Student: Which surface of the target does this 73-residue minibinder cover? The target is the Lin1244/Lin1753-like N-terminal domain-containing protein from Polaribacter sp. SA4-10.

Target sequence: MNRKIKRLIKNFSGNGFLIYSFILTEIYRDKGYFLEWDNDADFDIFEALNISENLVNEVVNYSCLIGLFNQELWEEKNIITTKNIQEFWAKVAKIVKRKNQAVISDFLVKT

Starting binder: NEDLSLEELIDKGLDKIFKLAKKNTKDEKDAEARFAALDHIFLFLMDEEPDPKSYDKIMKIIEKILKKLKKKK

Tutor: A largely helical, nonpolar face, including target F17, L18, L24, Y28, F88 and V92. Target R3 to K6 form one edge, and R29 and D30 another. The binder's second helix makes most of the contacts, while its third lies against target F17 to F22. All structures and outcomes here are computed, with nothing measured. We compare each mutant with the incumbent, the best design so far.

Student: Would substituting E to K at binder position 48 give me a better binder?

Tutor: No, a far worse one is predicted. E48, in the second helix, hydrogen-bonds to the backbone of target K4, I5 and K6. The mutant has no reliable placement. Lysine probably fails because it cannot accept those bonds and brings positive charge to a basic patch.

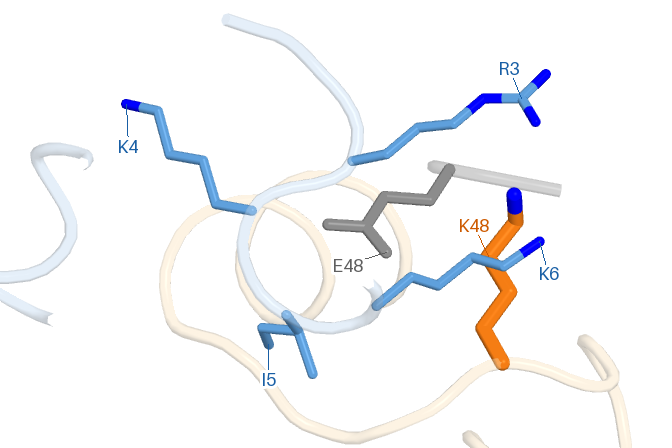
E to K at position 48, overlaid on the earlier pose by target R3 to K6, with the old side chain gray, the new orange and target residues blue. Throughout, dashed lines are the polar contacts of just the one model drawn; the text follows the consensus of the predictions, so the two can differ.

Student: Is the mutant with A to V at position 36 tighter or looser?

Tutor: Neither; predicted affinity roughly matches the incumbent, which stays. A36 touches target Y28 and V92, and valine adds F88. There seems to be room for it, though weakened contacts at binder E48 and L69 may offset any gain.

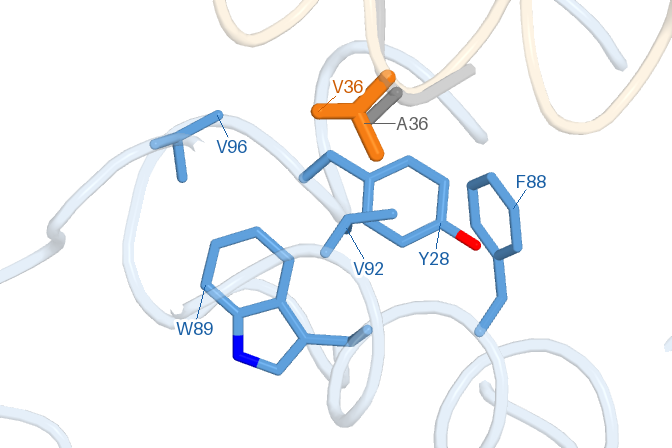
A to V at position 36, near target Y28, F88 and V92.

Student: How does affinity change with E to I at position 32 plus A to G at position 33?

Tutor: Predicted affinity falls. E32 rests against target V96, whereas isoleucine finds no lasting partner. A33 meets target T25 and R29, whereas glycine only grazes Y28 and R29. The binder also shifts, losing contacts along its second helix. Glycine may loosen that helix, but either substitution could be responsible.

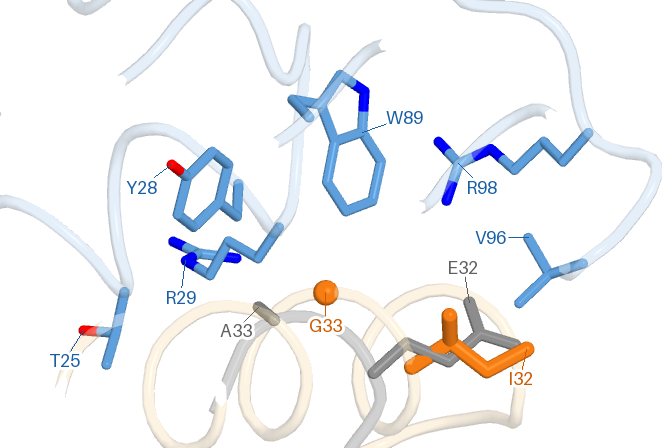
E to I at position 32 and A to G at position 33, near target T25, R29 and V96.

Student: How does K to R at position 29 fare, together with A to G at position 33?

Tutor: It fares worse in the prediction. Binder K29 forms a salt bridge with target D30, while arginine instead bonds to the backbone of target R29 and D30. Glycine again makes only faint contact, and binder E48 loses backbone bonds. Both glycine mutants decline, which suggests that alanine's methyl matters without proving it.

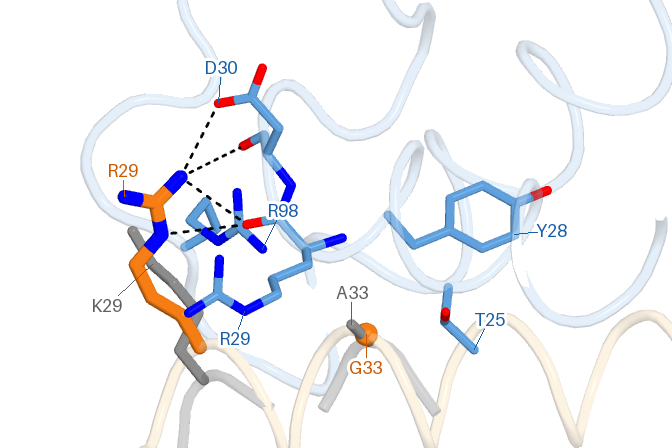
K to R at position 29 and A to G at position 33, near target T25, R29 and D30.

Student: Does H to L at position 40 with L to Y at position 69 bind more tightly?

Tutor: No; predicted binding is far weaker, with no dependable pose. H40 sits centrally against target L24, I85 and F88, hydrogen-bonding to Y28 and N84. Leucine cannot make those bonds. L69, in the third helix, meets target L18, S21 and F22, where tyrosine may be too bulky. The effects cannot be separated.

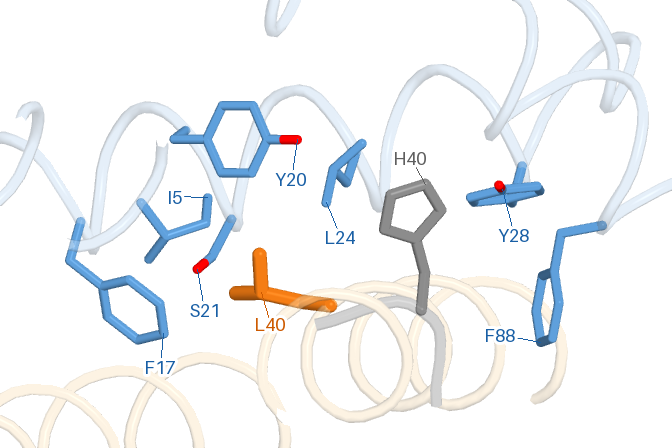
H to L at position 40, near target L24, Y28 and F88.

Student: Would I get a better binder from I to T at position 65 and K to E at position 68?

Tutor: No, the expectation is a much worse one, with no settled arrangement on the target. In the third helix, I65 covers target F17 and L18, and K68 also touches L18. Threonine and glutamate both offer less hydrocarbon, so together they may suit this greasy patch poorly.

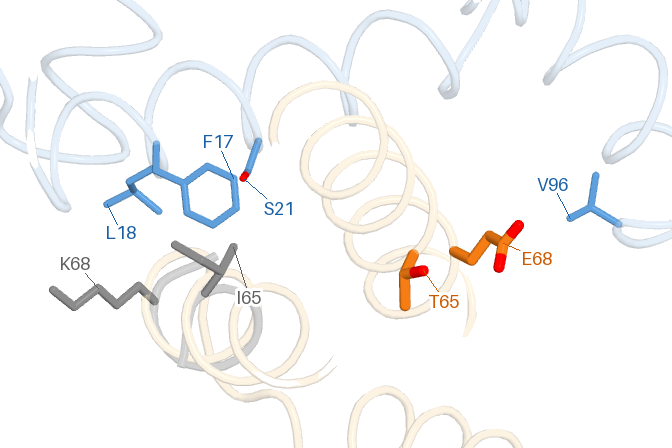
I to T at position 65 and K to E at position 68, overlaid on the earlier pose by target F17 and L18.

Student: Is E to I at position 48 tighter or looser than the incumbent?

Tutor: Looser, as modelled. Isoleucine touches target N2 and K6, and binder D47 gains a hydrogen bond to N2, but glutamate's backbone bonds are gone. Both replacements lack its carboxylate, which suggests that this group anchors the edge.

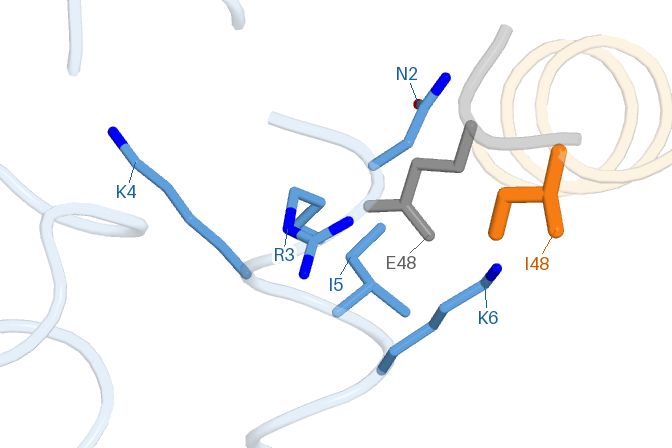
E to I at position 48, near target N2 to K6.

Student: What does K to H at position 68 do to affinity?

Tutor: Predicted affinity drops. Histidine still touches target L18, but neighboring binder L69 loses target L18 and S21, and binder A36 loses V92. Perhaps the stiff ring seats the helix less well than a flexible lysine chain.

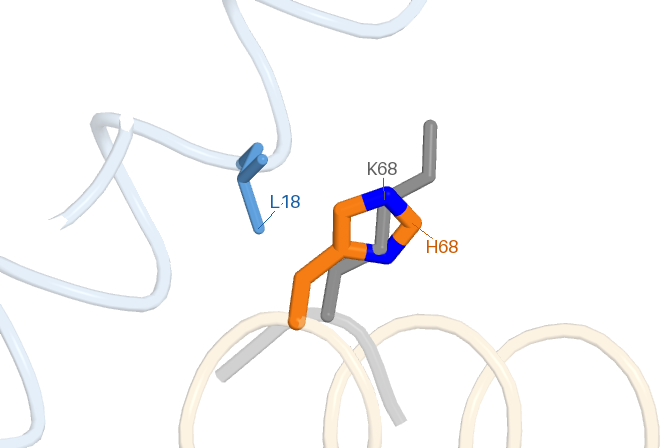
K to H at position 68, beside target L18.

Student: How does H to N at position 40 fare?

Tutor: Worse, by prediction. Asparagine keeps target L24, F88 and the hydrogen bond to N84, but loses I85 and the bond to Y28. Histidine's ring apparently both fills the site and reaches its two polar partners.

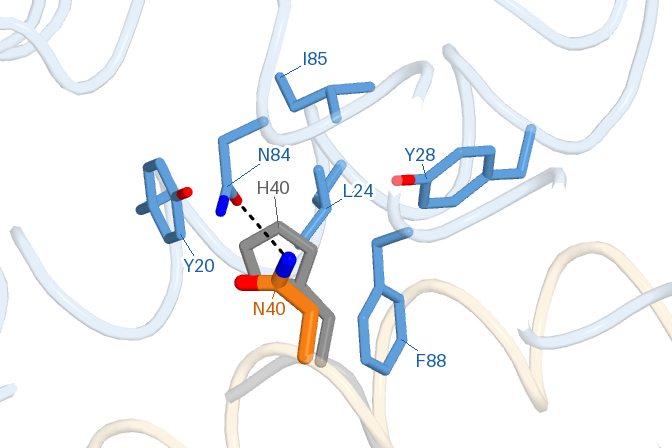
H to N at position 40, near target Y28, N84 and I85.

Student: Does binding tighten with A to E at position 33 and I to M at position 61?

Tutor: No; computed binding is much weaker, and the binder cannot be placed reliably. A33 sits close to target T25 and R29, so glutamate may be crowded despite the nearby positive charge. Methionine might also disturb the contact that I61, in the third helix, makes with target F17.

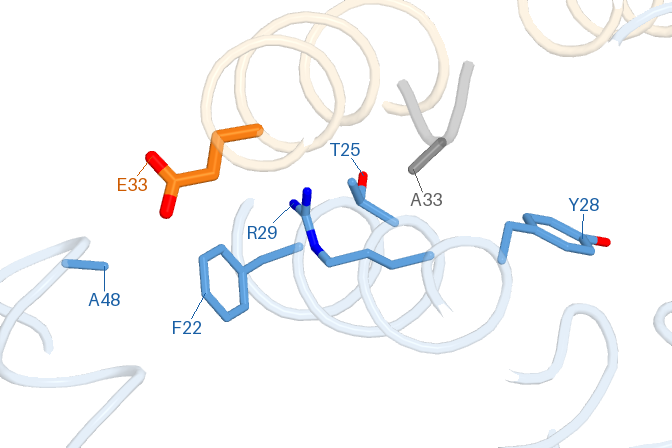
A to E at position 33, overlaid on the earlier pose by target T25, Y28 and R29.

Student: Would E to Q at position 32 with A to P at position 36 make a better binder?

Tutor: No, a far worse one is expected, and its pose is uncertain. Glutamine removes a charge beside target V96. Proline, unlike the tolerated valine, breaks a helical hydrogen bond and could distort the stretch facing target Y28 and V92. That is plausible, but this pair doesn't isolate it.

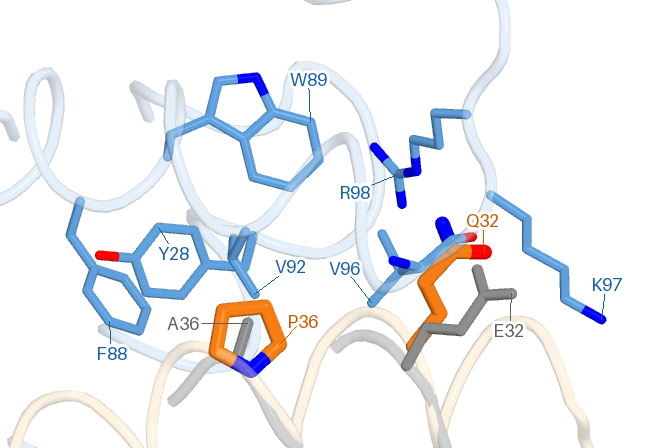
E to Q at position 32 and A to P at position 36, overlaid on the earlier pose by target Y28, V92 and V96.

Student: Tighter or looser with D to Q at position 39 and K to H at position 68?

Tutor: Much looser in the prediction, with no trustworthy pose. D39, in the second helix, touches target F88, and K68 touches L18. The histidine alone costs less, so the longer, neutral glutamine probably adds harm, at least in this combination.

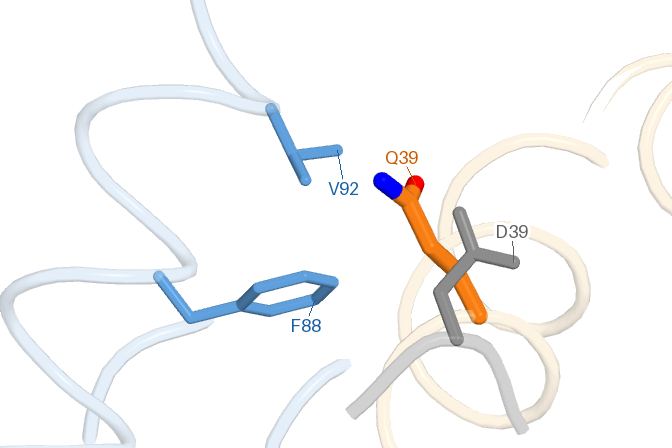
D to Q at position 39, near target F88 and V92.

Student: Describe the effect of A to K at position 37.

Tutor: Predicted affinity falls sharply, and no convincing complex emerges. A37 is tucked against target L24 and T25. A long, charged lysine probably cannot fit where the helices approach so closely.

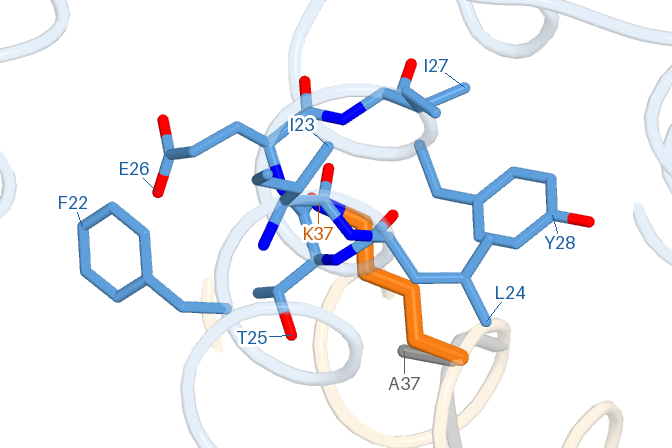
A to K at position 37, overlaid on the earlier pose by target L24, T25 and Y28.

Student: How does L to M at position 45 fare against the incumbent?

Tutor: It is predicted to fare far worse. Leucine contacts target I5, whereas methionine turns to M1 and F17. Binder E48 loses target R3 and its bond to K4, and binder A33 loses T25. Branched leucine may help hold this end of the helix in register.

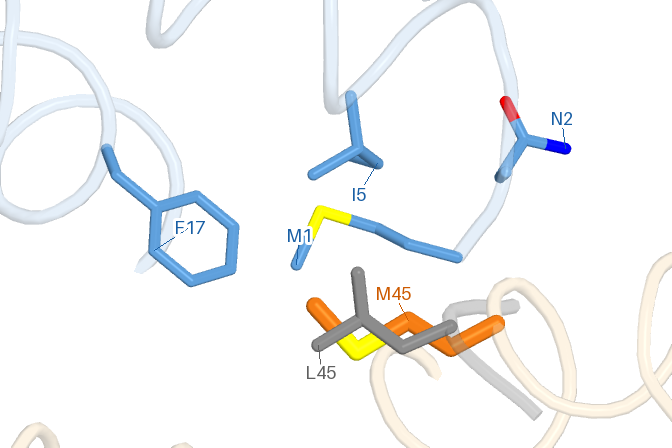
L to M at position 45, near target M1, I5 and F17.

Student: Does K to R at position 29 with I to L at position 61 bind more tightly?

Tutor: Yes, it is predicted to, and this mutant becomes the incumbent. Arginine keeps the salt bridge to target D30 and adds a bond to the backbone of target R29, despite approaching positively charged R98. Leucine only brushes target F17. The extra bond may help, but arginine also appeared in a losing pair, and neither substitution is tested alone.

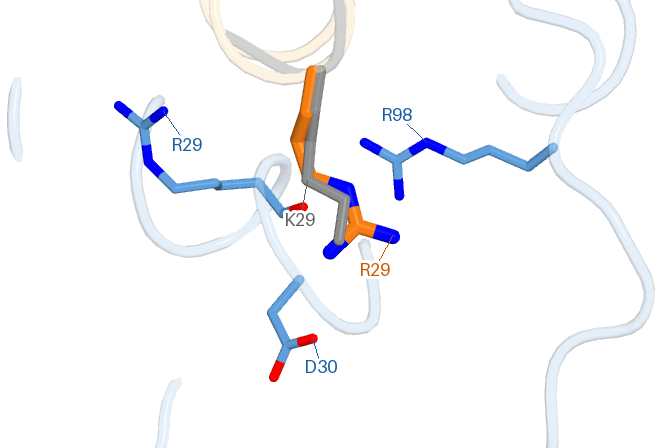
K to R at position 29, near target R29, D30 and R98.

Student: Would adding F to M at position 44 give me a better binder than that?

Tutor: Yes, a better one by prediction, so it is carried forward too. Phenylalanine touches target I5 and N84; methionine keeps I5 and reaches Y20 instead. Its flexible chain may fit this nonpolar recess more comfortably. Meanwhile, binder R29 trades its salt bridge with target D30 for a backbone bond.

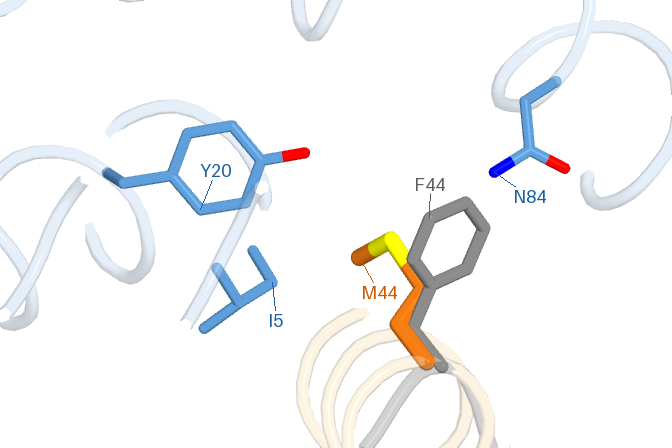
F to M at position 44, near target I5, Y20 and N84.

Student: On this incumbent, is E to I at position 32 alone tighter or looser?

Tutor: Far looser, as computed, with no well-defined pose. Glutamate's contact with target V96 hardly explains so large a loss. Its charge may complement nearby target R98, which would fit the decline of every mutant replacing it, though no salt bridge is seen.

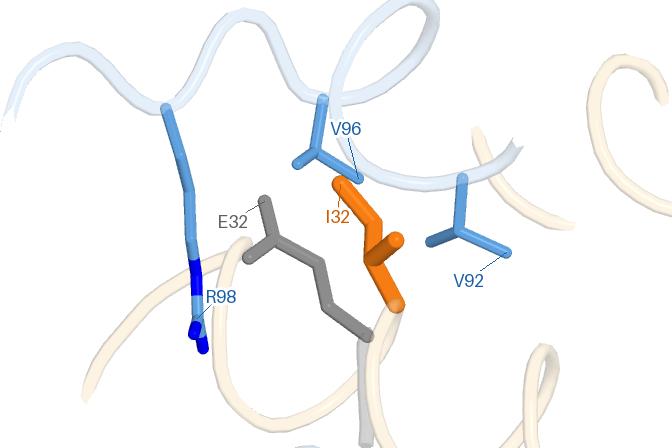
E to I at position 32, near target V92, V96 and R98.

Student: And how does affinity respond to D to E at position 39?

Tutor: Predicted affinity falls steeply. Aspartate now only skims target F88, and glutamate makes fuller contact. However, binder M44 loses target Y20, and binder L69 loses S21. As with glutamine, extra length may unsettle the fit, though the contacts don't account for the size of the drop.

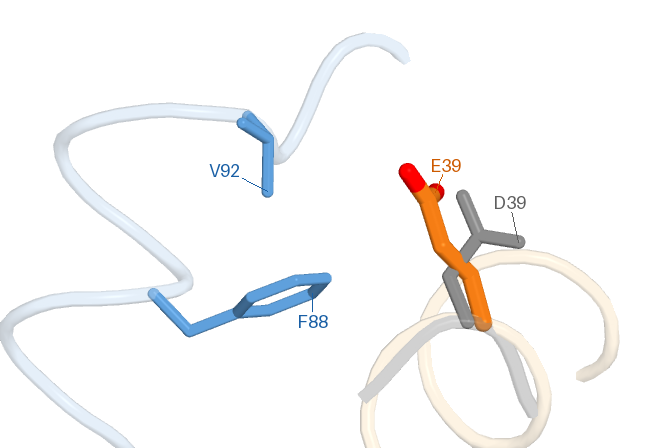
D to E at position 39, near target F88 and V92.

Student: Which design is best overall?

Tutor: The one combining K to R at position 29, F to M at position 44 and I to L at position 61. It is predicted to bind far better than the start, with a confidently modelled interface.

Final binder: NEDLSLEELIDKGLDKIFKLAKKNTKDERDAEARFAALDHIFLMLMDEEPDPKSYDKIMKLIEKILKKLKKKK

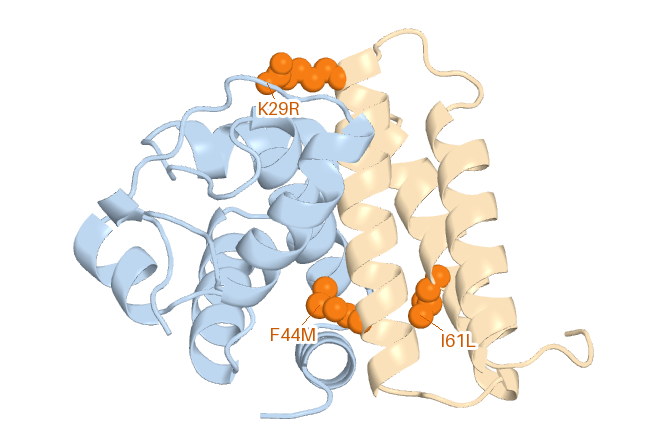
The final complex, with the target pale blue, the binder pale orange and side chains that differ from the start as orange spheres.

Student: So what does this target want from a binder?

Tutor: The predictions favor a snug second helix with polar anchors: binder H40 bonding to target Y28 and N84, and binder E48 bonding to the backbone of target K4 to K6. They favor small side chains at binder positions 33 and 37, and alanine or valine at 36. Binder M44 and L45 supply nonpolar contact around target I5, while I41, I65, K68 and L69 cover target F17 to L24. Arginine at 29 is favored in company with leucine at 61.

The predictions argue for keeping binder E32 and the short D39, and against lysine at 37, methionine at 45, histidine at 68 or replacing either polar anchor. Glycine and proline in the second helix also look risky, although they appear only in pairs.